The target was COP9 signalosome subunit 2.

Target sequence: MYTEQKNNKALKKLYEQAQQAIQSKSAIPHPLILGVIRECGGKMHLREGQFDRAHTDFFEAFKNYDESGSPRRITCLKYLVLANMLIRMNKKLLR

Starting antibody Fv, with VH and VL each numbered sequentially: VH: DVQLQESGPSLVKPSQTLSLTCSVTGDSIALDPWSWIRKFPGNRLEYMGYVFSERSTGYNPSLKSRISITRDTSKNQYYLDLNSVTTEDTATYYCANIFLDYWGQGTLVTVSA VL: DIVLTQSPATLSVTPGNSVSLSCRASQSVLSYLHWYQQKSHESPRLLIKAASTRLSGIPSRFSGSGSGTDFTLSINSVETEDFGMYFCQQDFSSPTTFGGGTKLEIK

Predicted starting complex, target first:
């Protein structure tokens, strides 16, 4: 738990830095690279309970992997469905 | 209890746009992507594409210039538009979820003069 | 596109006998290979996902095997309700593609 929490904070920082570097350089990274970044971001947001953000990340990962033809898109779909379920459960609990 | 049902015309003339509706019941379409598939005479199946939102679609490259898949979450429906059809577009059209484990019943569309 | 070649095109069998249906991919799809049944006037029904995982509610007489490029759907002791078309499908690479099908018919 403690070690995982430290790794999550470092991972979040790296994710945000990668996103800013991509935007500022106007580079066009290969969709596979974009897919990996968003998949990692989705997993990070799931661990932090940010289910809406995780859902967005996994869909963007899916879209990028699909454009590159990667089978990793299938894994992202499973995570997308999980995030969807968690969003729905969270809304029920808040009622 | 997810159910999908295709609806639309069964006959379309060449050069027109083929337009179909998929009505989904038992679950919301809002947070998942949804697919269209067709089966030609002779049993060849073709994945056509999916829609997630107006800006988030994925199309088979073979159809890219002619296909549009859209949705209306308030009606829980999504749509297929295939432009400039020919007799080679005669097929049974299915809607399905992204994993292709829930399918509609299919609707035969004939393209004929 | 990954081409899936199914053989034979038609399989005639007496109920009670066993059959094997072949699906060959033009390049490796690992285990991203799925099997569907389609009876007349019905939509496709997913039987086996990921080469060998039978879906809930599918009879145990159906089994799948293989990986890479060569895949087999086996039906032990074919029953009369098993007659129809069988398709393989890959989702390893986009676009998803299907095999040409095997028709299973009564002998």

All complexes were modelled, so the structures and binding outcomes are predictions rather than measurements.

## Mutant 1

When VL p.Tyr32Phe and p.Ser93Tyr went into the binder, predicted affinity fell sharply. VL Tyr32 had rested against target Pro71 and Ile74, while VL Ser93 only grazed the surface. No reliable pose emerged to distinguish the lost hydroxyl from the added bulk.

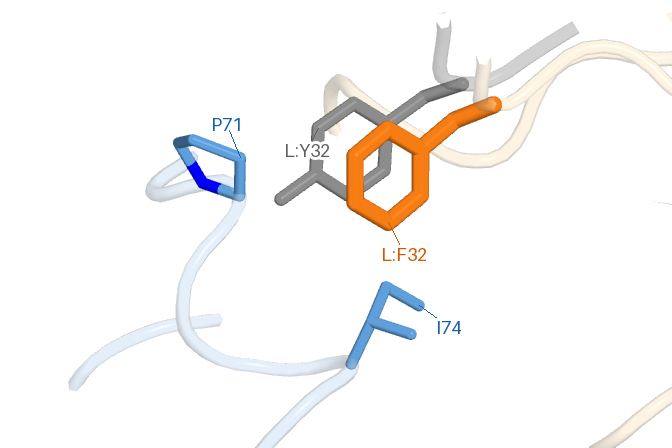
VL p.Tyr32Phe, with the old side chain gray, the new one orange, and target Pro71 and Ile74 blue. These views use one predicted model apiece and draw its polar contacts as dashes; the discussion ignores those that don't recur across predictions.

## Mutant 2

The VH p.Leu31Val and p.Phe52Asn variant looked like a much worse binder in the model. VH Leu31 had touched target His55, Asn84 and Ile87, and VH Phe52 had covered His55 and Phe59. The mutant could not be placed confidently, but a small amide probably suited that aromatic patch poorly.

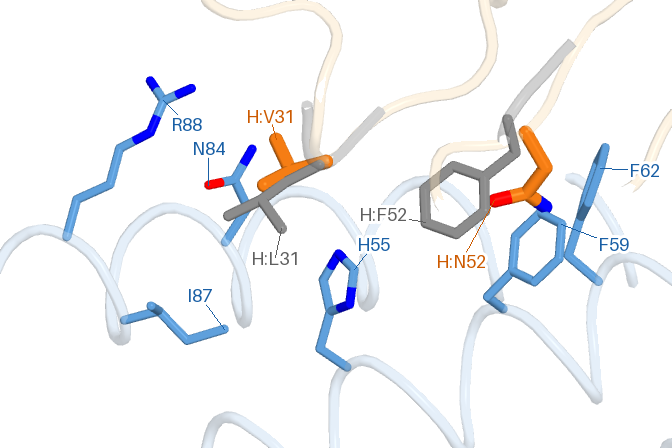
VH p.Leu31Val and p.Phe52Asn, overlaid on the earlier pose near target His55, Phe59, Asn84 and Ile87.

## Mutant 3

With VH p.Leu31Gly and p.Tyr50Trp, predicted association was favored, and both entered the working design. The glycine gave up packing but kept its backbone hydrogen bond to target His55. The tryptophan extended the tyrosine's Phe62 contact to Phe59 and Asp66, hydrogen bonding to the latter. Nearby, VH Pro33 gained target Leu77 and VH Asp32 lost its bond to Asn84. The broader ring may have outweighed the losses, though neither change was tested alone.

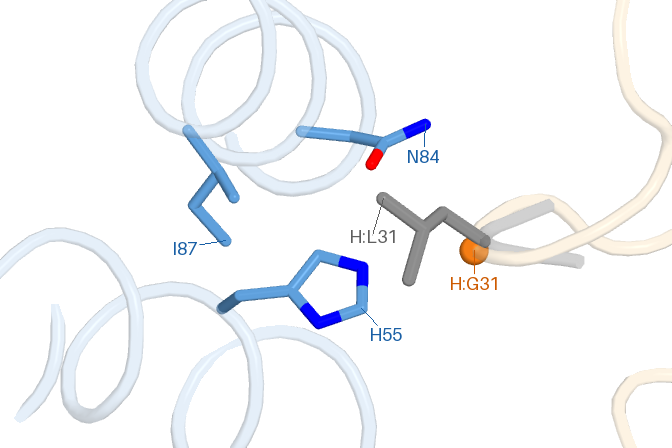
VH p.Leu31Gly beside target His55, Asn84 and Ile87.

## Mutant 4

For VH p.Phe52Leu and p.Ser56Phe, computed binding deteriorated badly relative to the working design. Both original residues had contacted target Phe59, and VH Phe52 also met His55 and Leu80. Relocating the ring may have spoiled that fit, but there was no trustworthy pose to check.

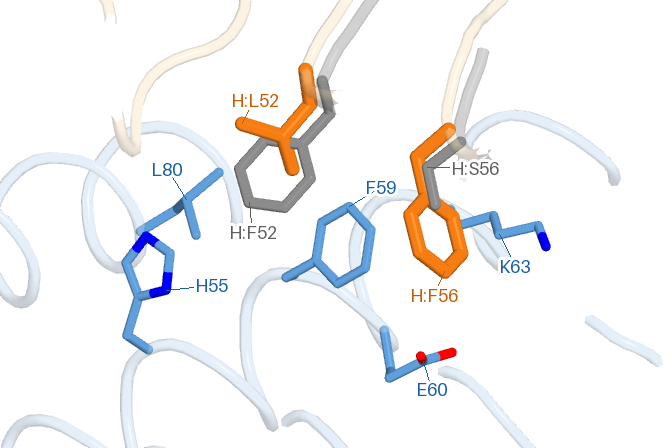
VH p.Phe52Leu and p.Ser56Phe near target His55, Phe59, Lys63 and Leu80.

## Mutant 5

Introducing VH p.Ser56Asp and VL p.Ser94Asn raised predicted affinity, and both were kept. The aspartate stayed against target Phe59 and added a salt bridge to Lys63. Where VL Ser94 had bonded only to target Asp66, the asparagine also engaged that residue's backbone and Arg73. VH Asp32 regained its Asn84 bond, while VH Trp50 lost its bond to Asp66. Better polar pairing at either site could explain the gain.

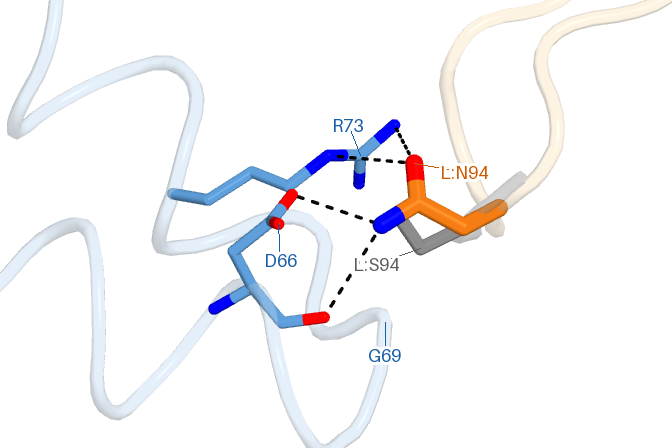
VL p.Ser94Asn beside target Asp66, Gly69 and Arg73.

## Mutant 6

The VL p.Phe92Trp and p.Ser93Asp variant was predicted to bind worse than the working design. The tryptophan preserved the packing against target Pro71 and the backbone bond to Arg73, and the aspartate remained as peripheral as the serine. The contacts did not explain the decline.

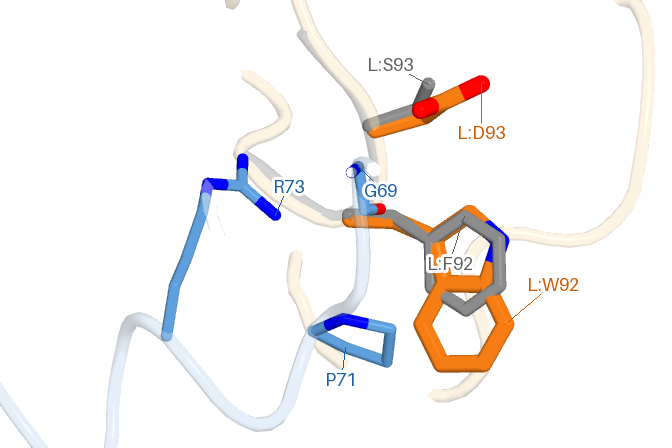
VL p.Phe92Trp and p.Ser93Asp near target Gly69, Pro71 and Arg73.

## Mutant 7

For the binder carrying VH p.Asp56Glu and VL p.Tyr32Ser, modelled association was disfavored. The longer acid still paired with target Lys63 but approached the like charge of Glu60. The serine lost the tyrosine's hold on Pro71 and Ile74. Either could have been responsible.

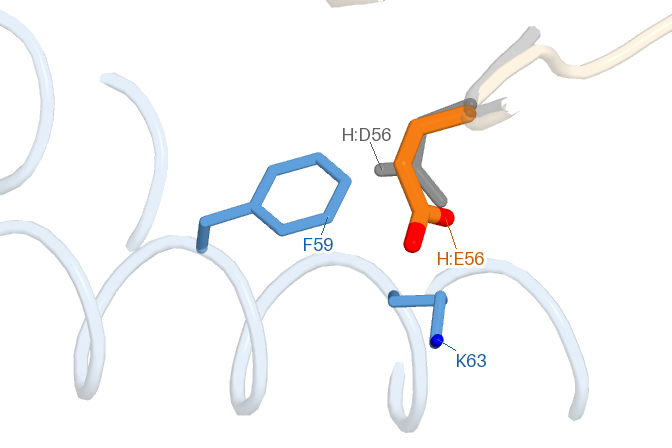
VH p.Asp56Glu beside target Phe59 and Lys63.

## Mutant 8

With VH p.Phe99Thr and VL p.Tyr32Arg, predicted binding deteriorated greatly. The phenylalanine had lain across target Leu77, Lys78 and Val81, whereas threonine made no lasting contact. The arginine kept Ile74 but lost Pro71. Shedding nonpolar packing on both chains was the likely cost.

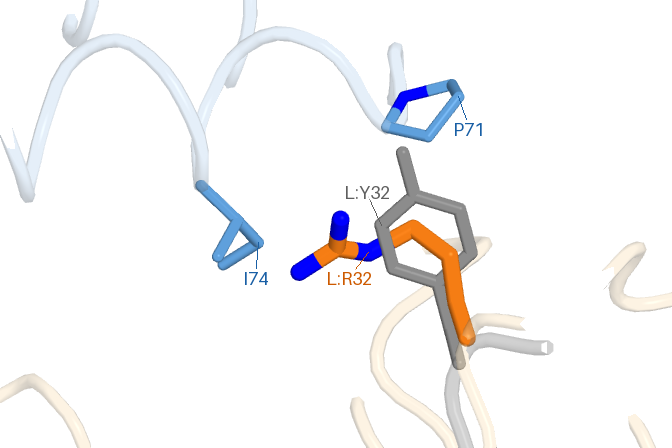
VL p.Tyr32Arg beside target Pro71 and Ile74.

## Mutant 9

Putting in VH p.Pro33Asp and VL p.Ser93Asn lowered computed affinity steeply. The proline had sat against target Leu80, while the serine merely brushed Gly69 and Arg73. A charge facing leucine was a plausible problem, although the mutant's placement was too uncertain to confirm it.

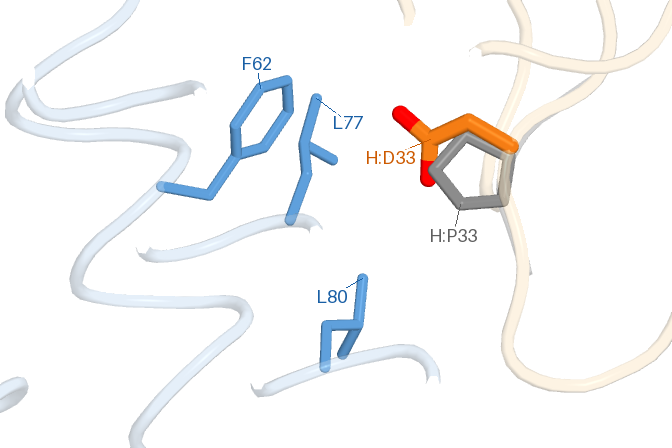
VH p.Pro33Asp, overlaid on the earlier pose near target Phe62, Leu77 and Leu80.

## Mutant 10

The VH p.Asp32Ala and VL p.Asp91Thr variant looked far weaker than the working design in the prediction. Alanine could not make the aspartate's hydrogen bond to target Asn84, while threonine retained the Arg73 backbone bond and Ile74 packing. That pointed toward the VH change without isolating it.

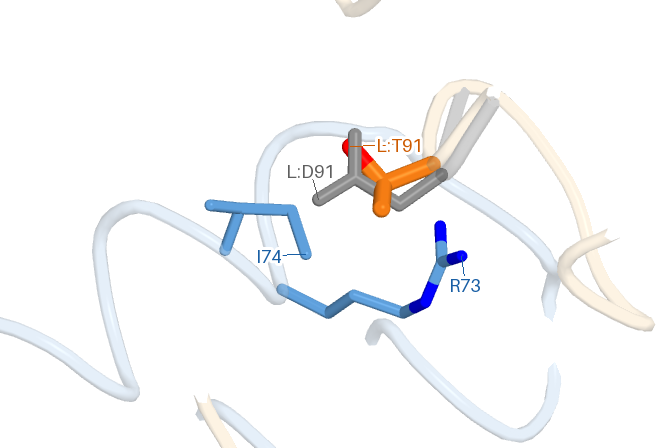
VL p.Asp91Thr beside target Arg73 and Ile74.

## Mutant 11

With VH p.Gly31Tyr and p.Trp50Leu, predicted association was strongly disfavored. No dependable pose resulted. Tyrosine may have crowded the glycine's backbone approach to target His55, and leucine probably covered Phe59 and Phe62 less well than the indole had.

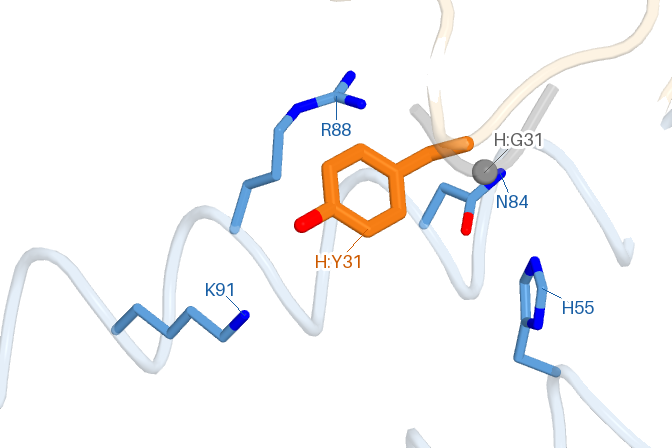
VH p.Gly31Tyr near target His55, Asn84, Arg88 and Lys91.

## Mutant 12

For VH p.Phe52Leu and p.Phe99Thr, modelled binding worsened severely. These removed the rings facing the target patches around Phe59 and Leu77, and the complex was not confidently modelled. Each change had appeared in another poor pair, suggesting, without proving, that both rings mattered.

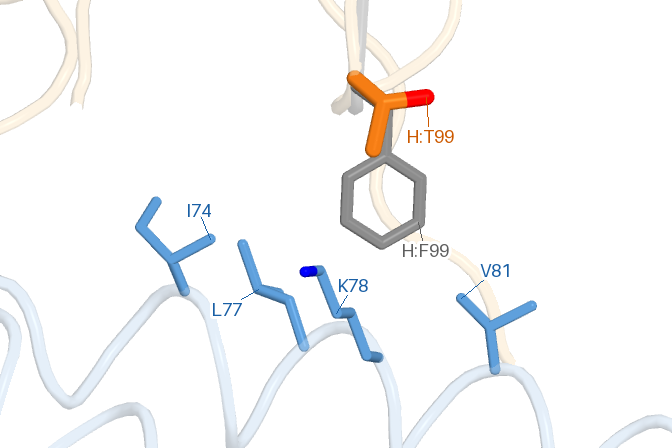
VH p.Phe99Thr, overlaid on the earlier pose near target Ile74, Leu77, Lys78 and Val81.

## Mutant 13

When VH p.Ala30Gly and p.Phe52Tyr went in, predicted affinity roughly held, and neither was adopted. Glycine kept the backbone bond to target Asn84, and tyrosine retained His55 and Phe59 while losing Leu80. Keeping an aromatic ring seemed to preserve the essential packing.

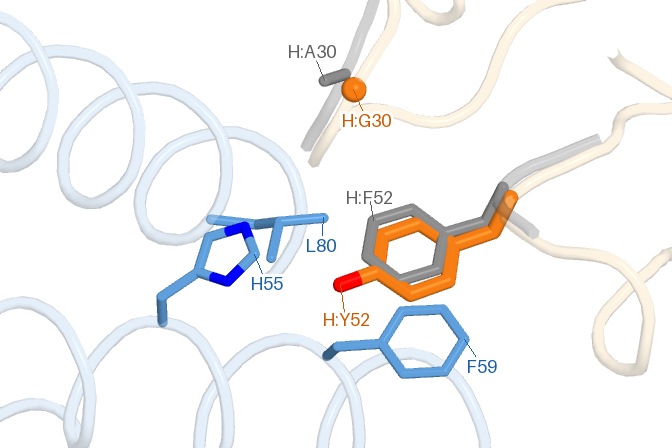
VH p.Phe52Tyr and p.Ala30Gly with target His55, Phe59 and Leu80.

## Mutant 14

The VL p.Tyr32His and p.Phe92Ile variant was modelled as a much poorer binder. Histidine kept target Ile74 but lost Pro71, and isoleucine kept Pro71 but lost the backbone bond to Arg73. VL Asn94 also lost its hydrogen bonds to Asp66 and Arg73, so the disturbance apparently spread along the loop.

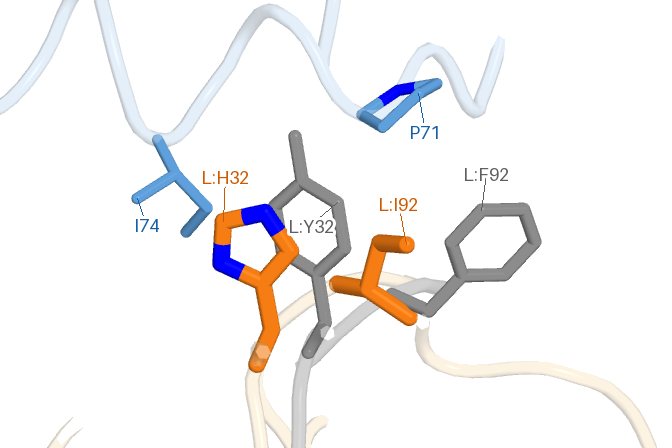
VL p.Phe92Ile and p.Tyr32His beside target Pro71 and Ile74.

## Mutant 15

For the binder carrying VH p.Asp27Trp and p.Ala30Leu, computed association was favored, and both joined the working design. Tryptophan traded a salt bridge with target Arg88 for packing against Met85 and Arg88. The leucine's backbone kept the Asn84 bond and added one to Arg88. Those long target side chains offer good surfaces for an indole, which, with the extra bond, may have repaid the lost charge pair.

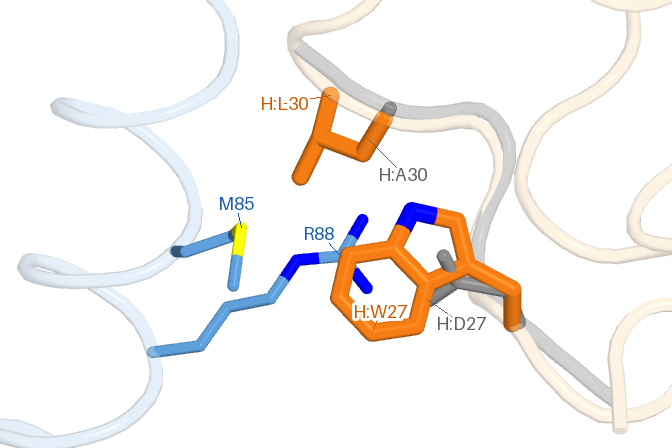
VH p.Ala30Leu and p.Asp27Trp beside target Met85 and Arg88.

## Mutant 16

With VH p.Leu30Asp and p.Gly31Ser, predicted binding deteriorated sharply. The aspartate formed a salt bridge with target Arg88, but the backbone bonds to Asn84 and Arg88 disappeared. Serine kept the His55 bond and touched Asn84, while VH Phe52 lost Leu80. The new contacts seemingly could not replace the backbone fit.

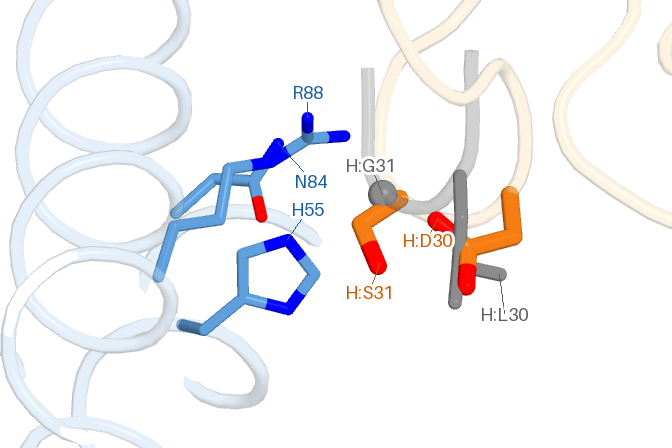
VH p.Gly31Ser and p.Leu30Asp near target His55, Asn84 and Arg88.

## Mutant 17

Introducing VH p.Ser28Gly and p.Asp56Pro reduced predicted affinity. Glycine preserved the backbone bond to target Arg88, and proline still met Phe59 but no longer engaged Lys63. The missing salt bridge was a likely contributor, though both changes could also alter loop flexibility.

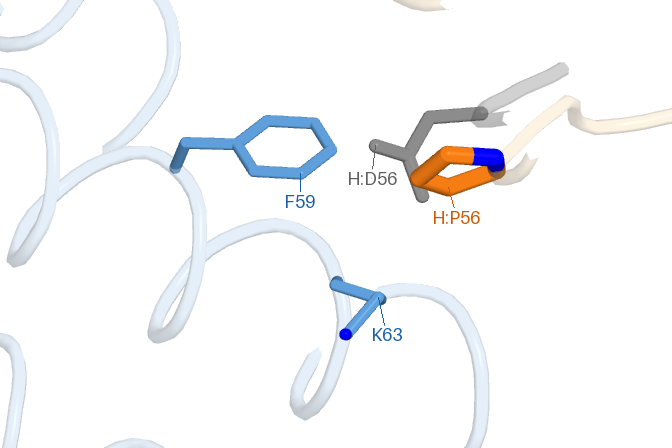
VH p.Asp56Pro beside target Phe59 and Lys63.

## The final design

Mutant 15 was the best overall, carrying VH p.Asp27Trp, p.Ala30Leu, p.Leu31Gly, p.Tyr50Trp and p.Ser56Asp with VL p.Ser94Asn. It was predicted to bind far better than the start, with moderate confidence in its interface.

Final sequence: VH: DVQLQESGPSLVKPSQTLSLTCSVTGWSILGDPWSWIRKFPGNRLEYMGWVFSERDTGYNPSLKSRISITRDTSKNQYYLDLNSVTTEDTATYYCANIFLDYWGQGTLVTVSA VL: DIVLTQSPATLSVTPGNSVSLSCRASQSVLSYLHWYQQKSHESPRLLIKAASTRLSGIPSRFSGSGSGTDFTLSINSVETEDFGMYFCQQDFSNPTTFGGGTKLEIK

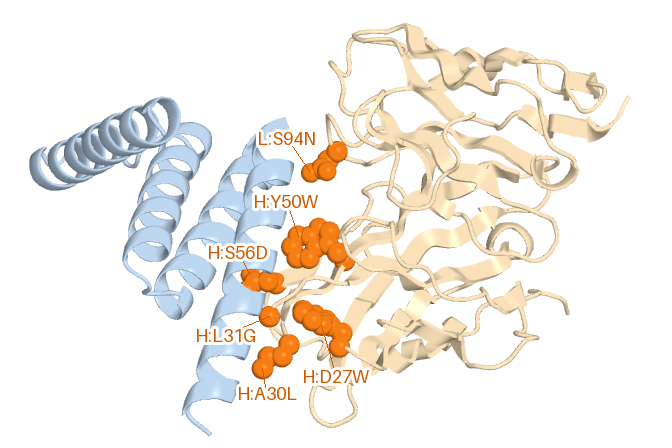
The final complex, with the target pale blue, the binder pale orange and side chains that differ from the start as orange spheres.

The predictions favored aromatic cover over the target's helices: tryptophan at VH 50 against Phe59 and Phe62, phenylalanine or tyrosine at VH 52 against His55 and Phe59, and phenylalanine at VH 99 against Leu77, Lys78 and Val81. VH Trp27 covered Met85 and Arg88, VL Tyr32 and Phe92 met the region around Pro71, and nonpolar VH Pro33 faced Leu80.

Around that packing, they favored short polar side chains: VH Asp56 for target Lys63, VH Asp32 for Asn84, and VL Asn94 for Asp66 and Arg73. Backbone hydrogen bonds from VH 28, 30 and 31 and VL 91 and 92 completed the fit, with glycine the retained choice at VH 31.

Because changes always came in pairs, these preferences remain inferences. Within that limit, the models argued against shrinking the contact rings, placing charge against Leu80, or giving up backbone hydrogen bonds for a salt bridge to Arg88.